# Designing a nanobody against a DUF7793 domain-containing protein

The site on this Archangiaceae DUF7793 domain-containing protein poses a mixed chemical problem. Its mostly helical surface sets small nonpolar residues among glutamates, arginine and glutamine, so a binder has to cover greasy patches while leaving nearby polar groups with partners or access to water.

Target sequence: MEVRSQSIWRDGDGIIRAKMKPGIEIGLEDAREAVRAIAGLCEGIQRPVLVDMTALRAMDRAARVYFAGPETAQVESAAALIVSSPLTRAIGNFFMGLNKPLFPTRLFTSEAEALAWLKTFLR

Starting nanobody: QVQLVESGGGLVQTGDSLRLSCAASGRTSNTYSLGWFRQAPGKERELVAAILIGLDFIYYADFAKGRFTISRDNAKNMLYLRMSSLKPEDTAVYYCAARVLVLRGGRYVLADYWGQGTQVTVSS

Predicted starting complex, target first:
């Protein structure tokens, strides 16, 4: 499904996939929209989420706090953040350092390694 | 701490309706979801329905869609499950559950609280 900031879908293994749209800057309302979309795909259980951040331009502080917080934790059991540039790595590291997500979260540069890790959270 | 007490279970016949109630008390201000689960003999506990409070999202299991309605009365700290068109397969212990943000050892965590359950038995 498509929301303003990203494409979100559930893959064949039950992992939620999110791909940031090119050049997007994410605010709080975008974060709320994304988490609500994930809730619709979860079928009543928390699911591991792979977030491809490689096209992301910016994410404001309120969005970062929201993605790390208790509403997001209701639907995400773990998050793998795909980063590919100094910018996206800096955004990912800031997210990890100041917001301390309520669920396991890690940065990756390889989608294959990220998916392997996320599969350990499948039921 | 949050305490949950279910009521309204009992013995009913196939096709009957029944309303379960769950009274919540204690530190309920940081509750992020409320739900009903059930466990039949020899089976694992399964989700029936849930309200994700901040997301305005209600989930129903496939077996509950069209027959069960979850609702809450925030002023009374009550959660309800109205069950209609009951079948023998609905026989189970029904549990109320809440997911609450609490502070433990200086860190915030989402903790699950469970009621003791109420028996629903649906006869042929």
């Amino acid at each position: 499904m498509e929301v303003r900031s990203q494409s979100i879908w559930r893959d064949g293994d039950g992992i939620i996939r999110a791909k940031m749209k090119p050049g997007i800057e994410i605010g709080l309302e975008d974060a709320r929209e994304a988490v609500r979309a994930i809730a619709g795909l979860c079928e009543g259980i928390q699911r591991p989420v792979l977030v491809d951040m490689t096209a992301l331009r910016a994410m404001d502080r309120a969005a970062r706090v929201y993605f790390a917080g208790p509403e997001t934790a209701q639907v995400e059991s773990a998050a793998a953040l795909i980063v590919s540039s100094p910018l996206t790595r800096a955004i990912g590291n800031f997210f990890m350092g100041l917001n301390k997500p309520l669920f396991p979260t890690r940065l990756f540069t390889s989608e294959a390694e990220a998916l392997a890790w996320l599969k350990t959270f499948l039921r | 701490q949050v305490q949950l007490v279910e009521s309204g279970g009992g013995l009913v016949q196939t096709g009957d309706s029944l309303r379960l109630s769950c009274a919540a008390s204690g530190r309920t201000s940081n509750t992020y979801s409320l739900g009903w689960f059930r466990q039949a003999p020899g089976k694992e506990r399964e989700l029936v329905a849930a309200i994700l409070i901040g997301l305005d999202f209600i989930y129903y299991a496939d077996f509950a869609k069209g027959r069960f309605t979850i609702s809450r009365d925030n002023a009374k700290n009550m959660l309800y499950l109205r069950m209609s068109s009951l079948k023998p397969e609905d026989t189970a212990v029904y549990y109320c559950a809440a997911r609450v943000l609490v502070l433990r050892g200086g860190r915030y965590v989402l903790a699950d609280y469970w009621g003791q359950g109420t028996q629903v038995t649906v006869s042929s």

Every structure and binding effect described here is computed, not measured. Numbering runs sequentially along each chain, with no antibody scheme, and all substitutions are in the binder.

At the start, the binder's CDR1 loop meets target P70, E71 and Q74, CDR2 covers the stretch from target V35 to G44, and CDR3 rests on target P70 and A73. This design is the first running best.

1. The mutant is Y32R+D56E; relative to the running best, predicted binding deteriorates sharply. In CDR1, Y32 lies against target P70, E71 and Q74, with a backbone hydrogen bond to Q74, while the backbone of D56 in CDR2 bonds to target R36. The mutant has no reliable placement on the target, and the two substitutions cannot be judged separately.

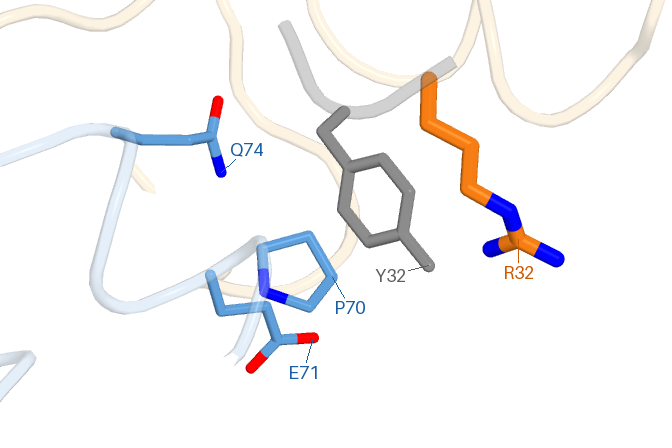
Y32R, overlaid on the earlier pose near target P70, E71 and Q74, with the old side chain gray, the new one orange and target residues blue. Throughout, dashed lines are the polar contacts of just the one model drawn; the discussion ignores those that don't recur across predictions.

2. For the G54Y variant, the predicted strength of binding shrinks. G54 in CDR2 only grazes target E71, and with tyrosine there the binding arrangement becomes uncertain. A large ring may be more than this part of the loop can accommodate.

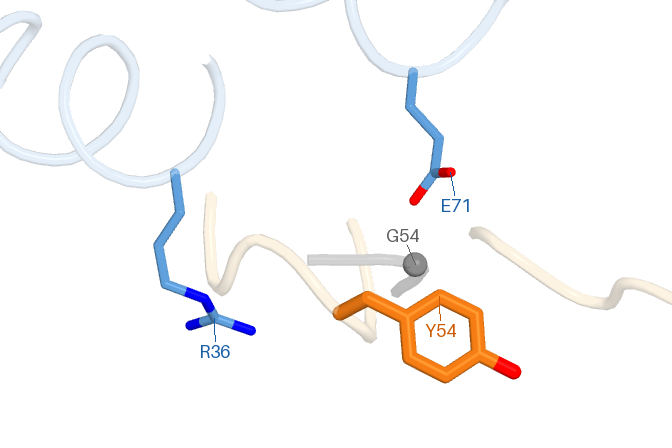
G54Y beside target R36 and E71.

3. Under L55R, modelled binding to the target is far worse. L55 in CDR2 rests on target V35 and hydrogen-bonds through its backbone to target R36. The mutant finds no convincing fit, plausibly because arginine puts a positive charge against a nonpolar valine and beside another arginine.

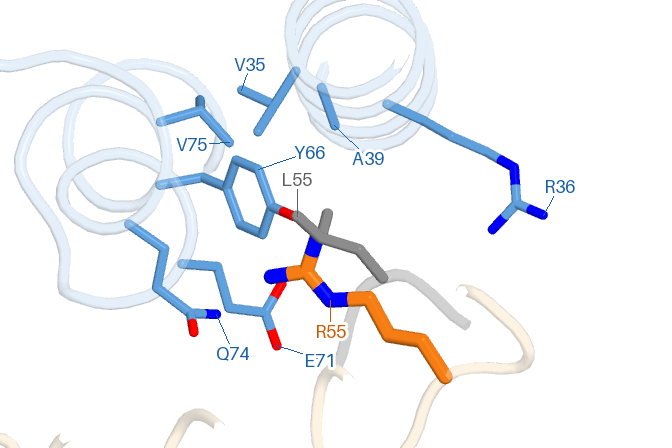
L55R, overlaid on the earlier pose among target V35, R36, Y66 and E71.

4. For L55D+D56W, the computed call is much weaker binding. Both original residues make backbone hydrogen bonds to target R36, and the mutant cannot be placed with confidence. Aspartate probably serves poorly against target V35, though the bulky tryptophan could also disturb the loop.

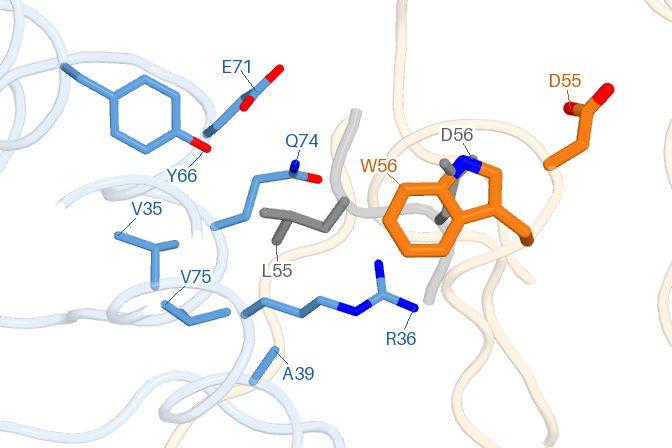
L55D+D56W, overlaid on the earlier pose near target V35, R36 and A39.

5. The mutant is L55M+L101W; against the running best, predicted binding falls steeply. L55 covers target V35, and L101 in CDR3 covers target P70. Both replacements are hydrophobic, yet no dependable complex emerges, which suggests that size or shape matters at one position or both.

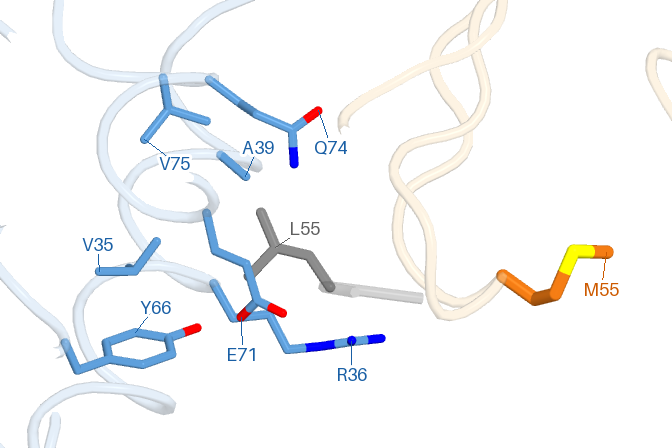
L55M, overlaid on the earlier pose near target V35, R36 and Y66.

6. For the L52Y+G54N variant, the modelled strength of binding grows. In CDR2, L52 only brushes target A39, Q74 and V75, whereas Y52 settles against the last two. N54 makes real contact with target E71, which glycine scarcely reaches. Binder L55 also gains target E71, and binder L110 gains target Q74. The larger side chains seem to fill gaps while offering polar ends to a partly polar surface, though neither can take the credit alone. This mutant becomes the running best.

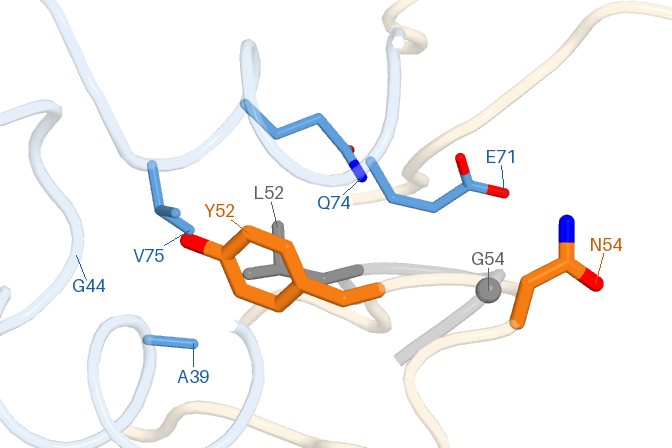
L52Y+G54N with target A39, E71, Q74 and V75.

7. Under Y32R+S33T, binding is expected to be worse. Binder R32 keeps contact with target P70 and Q74 and forms a salt bridge with target E71. However, both CDR1 positions lose their backbone hydrogen bonds to target Q74, although T33 retains the other bond that serine makes to it. Binder L110 also leaves that glutamine. The salt bridge apparently does not repay these losses.

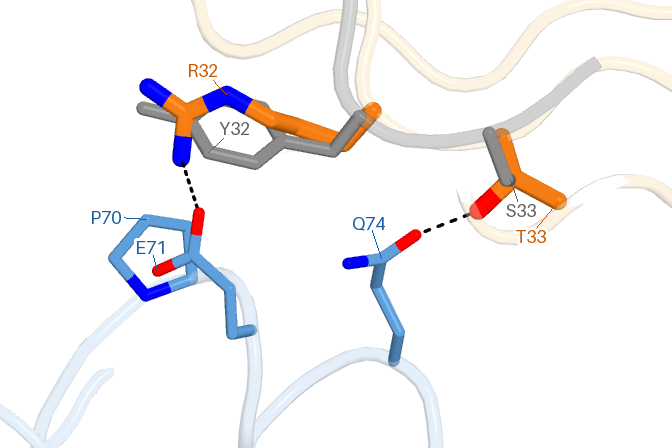
Y32R+S33T facing target P70, E71 and Q74.

8. For Y32L, the prediction is better binding. Leucine stays against target P70 and Q74, giving up tyrosine's contact with target E71 and the backbone bond to Q74. Elsewhere, framework L47 reaches target E43, Y52 reaches target A39, and the N54 backbone bonds to the target's own R32. Meanwhile binder Y59 loses target E43, and L55 loses target E71. The smaller side chain may let the loops seat more comfortably, but such mixed changes give no clear explanation. Y32L is carried forward.

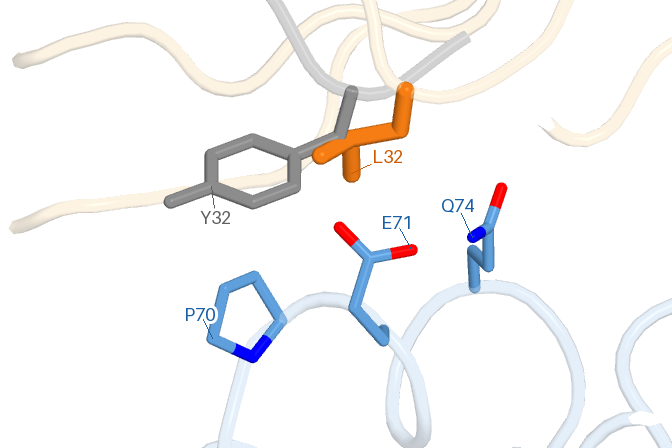
Y32L beside target P70, E71 and Q74.

9. The mutant is L55E+R99N; relative to the running best, computed binding deteriorates greatly. L55 lies against target V35 and R36, while R99 in CDR3 touches target Q74 and hydrogen-bonds to its backbone. The mutant's position on the target is unresolved. A charge against valine may be costly, and asparagine may be too short to stand in for arginine.

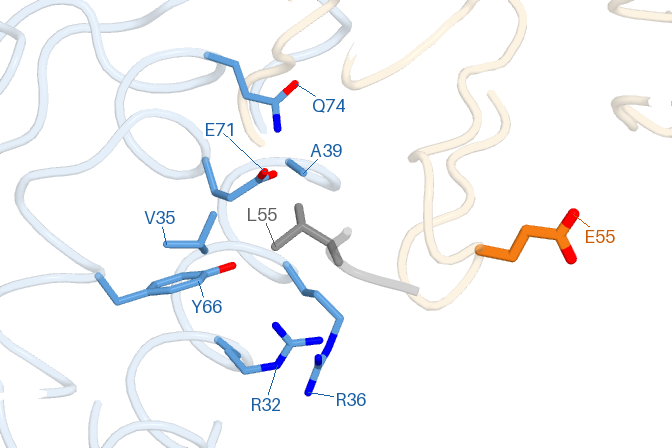
L55E, overlaid on the earlier pose near target R32, V35, R36 and E71.

10. For the L101V variant, predicted affinity shrinks markedly. Leucine reaches target P70, but valine holds no steady contact, and the nanobody shifts. Binder L47, Y52 and N54 lose their links to target E43, A39 and R32, respectively. Leucine's reach therefore seems to help position the whole binder.

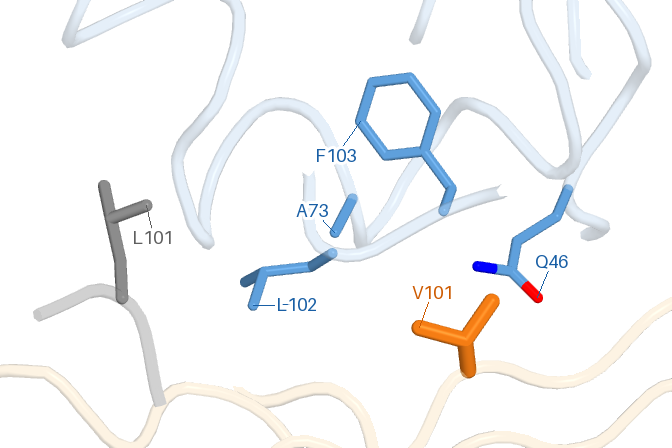
L101V, with the old binder overlaid on the new pose near target Q46, A73, L102 and F103.

11. Under S33L+L101I, modelled binding is much worse. Serine's hydrogen bond to target Q74 gives way to a glancing contact, since leucine has no hydroxyl. I101 still touches target P70, but contacts rearrange elsewhere, and binder N54 loses its bond to target R32. The missing hydroxyl, isoleucine's different branching, or both could be responsible.

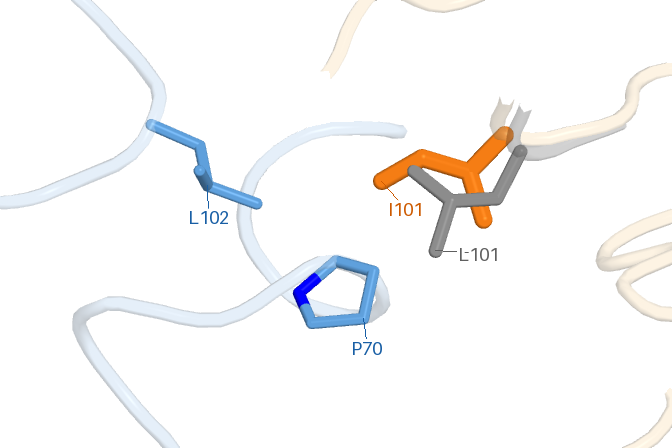
L101I beside target P70 and L102.

12. For L32R+Y59W, the computed verdict is far weaker binding. L32 covers target P70 and Q74, and Y59 in CDR2 lies over target G40. No trustworthy arrangement is found for the mutant. Charge beside the proline, or a wider ring against the helix, may be to blame.

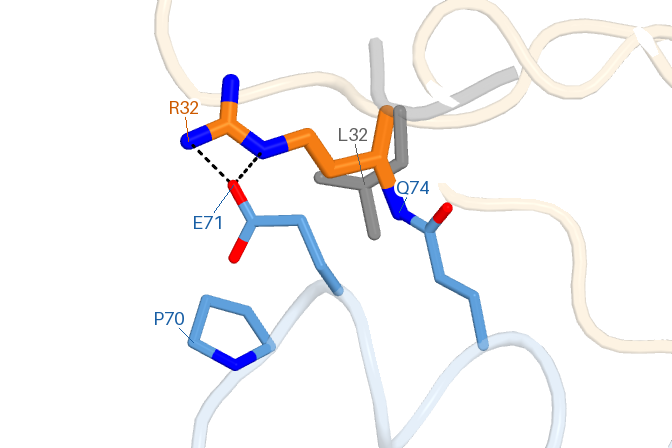
L32R near target P70, E71 and Q74.

13. The mutant is L32R+F57K; compared with the running best, predicted binding drops heavily. Besides replacing the leucine on target P70 and Q74, it removes a CDR2 ring that spans target R36, A39 and G40. The resulting complex is uncertain. Lysine probably covers that surface poorly and may repel target R36, but its effect is not isolated.

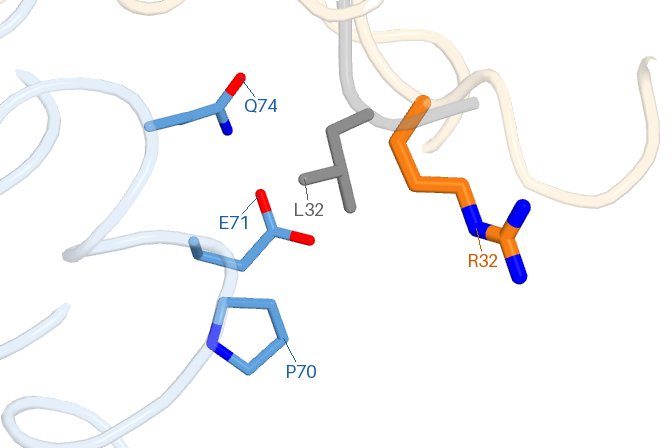
L32R, overlaid on the earlier pose beside target P70, E71 and Q74.

14. For the L55I variant, the expected strength of binding declines. Isoleucine keeps leucine's contacts with target V35 and R36 and adds target E71, so its own contacts do not explain the result. Binder Y59 gains target E43 and G44, while binder L47, Y52 and N54 each lose a partner. Branching nearer the backbone may subtly reposition CDR2.

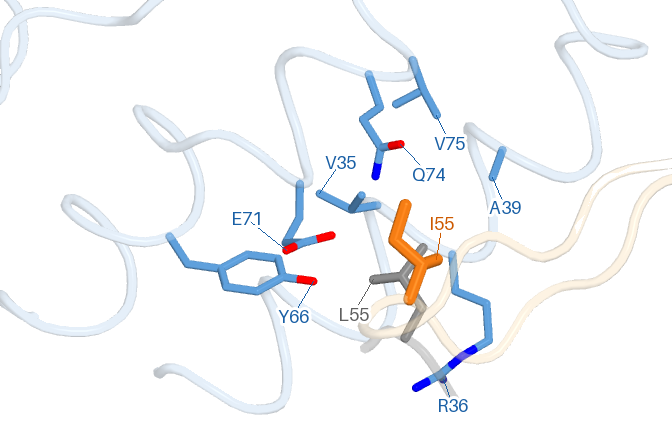
L55I among target V35, R36, A39 and E71.

15. Under S33R+D112A, predicted binding to the target is better. Position 33 trades serine's hydrogen bond to target Q74 for one from the much longer arginine to the backbone of target G44. The L32 backbone now bonds to target Q74, perhaps compensating, and binder Y59 gains target E43 and G44. The contacts that L47, Y52 and N54 acquired with Y32L disappear. Binder position 112 has no lasting target contact before or after, but removing its charge could matter indirectly, so the gain belongs to the pair. Both substitutions join the running best.

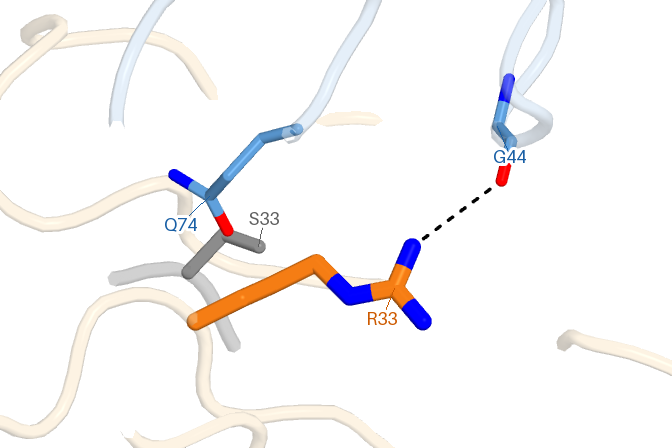
S33R with target G44 and Q74.

16. For L55V, the modelled call is worse binding. Leucine now touches target V35 and E71, and valine keeps both while adding target R36. Binder N54 exchanges its hydrogen bond to target E71 for a backbone bond to target Y66, and Y52 gains target V75. Target Q74, however, loses its bond from the L32 backbone and its contact with binder L110. The shorter, branched side chain may draw the interface into a less favorable fit, and leucine stays.

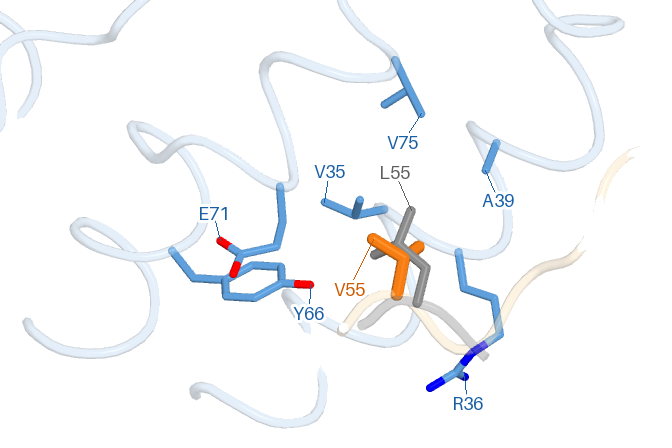
L55V among target V35, R36, Y66 and E71.

The best design overall is mutant 15, which carries Y32L+S33R+L52Y+G54N+D112A. It is predicted to bind far better than the start, and its interface is modelled with confidence.

Final nanobody: QVQLVESGGGLVQTGDSLRLSCAASGRTSNTLRLGWFRQAPGKERELVAAIYINLDFIYYADFAKGRFTISRDNAKNMLYLRMSSLKPEDTAVYYCAARVLVLRGGRYVLAAYWGQGTQVTVSS

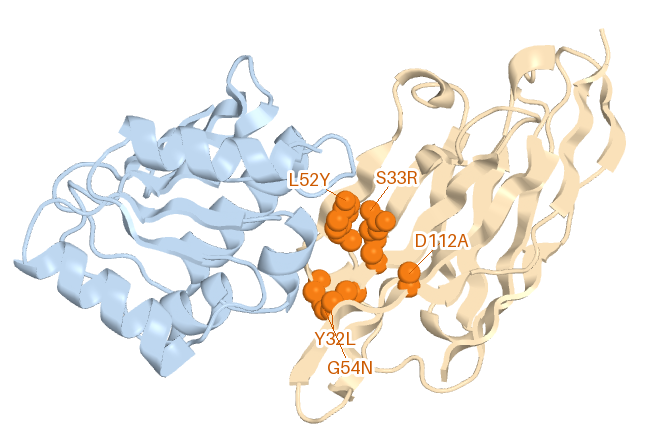
The final complex, with the target pale blue, the binder pale orange and the side chains that differ from the start as orange spheres.

The predictions favor a binder that surrounds target Q74. Binder L32, Y52, R99 and L110 all lie against it, with hydrogen bonds from the L32 backbone and from R99. On the nonpolar patches they favor leucine: at binder positions 32 and 101 over target P70, and at 55 over target V35. The rings of binder F57 and Y59 cover target A39, G40, E43 and G44, though neither is tested alone. Polar side chains appear useful where they reach a partner, as binder N54 does with target E71 and binder R33 with the target G44 backbone, each introduced as half of a pair.

The predictions disfavor charge at binder position 55, tyrosine at 54, and even conservative changes such as L55I, L55V and L101V. Every mutant with arginine at binder position 32 also fares worse, although each carries a second substitution. This surface appears to reward side chains of a particular length and shape, and an added contact or salt bridge does not ensure better predicted binding.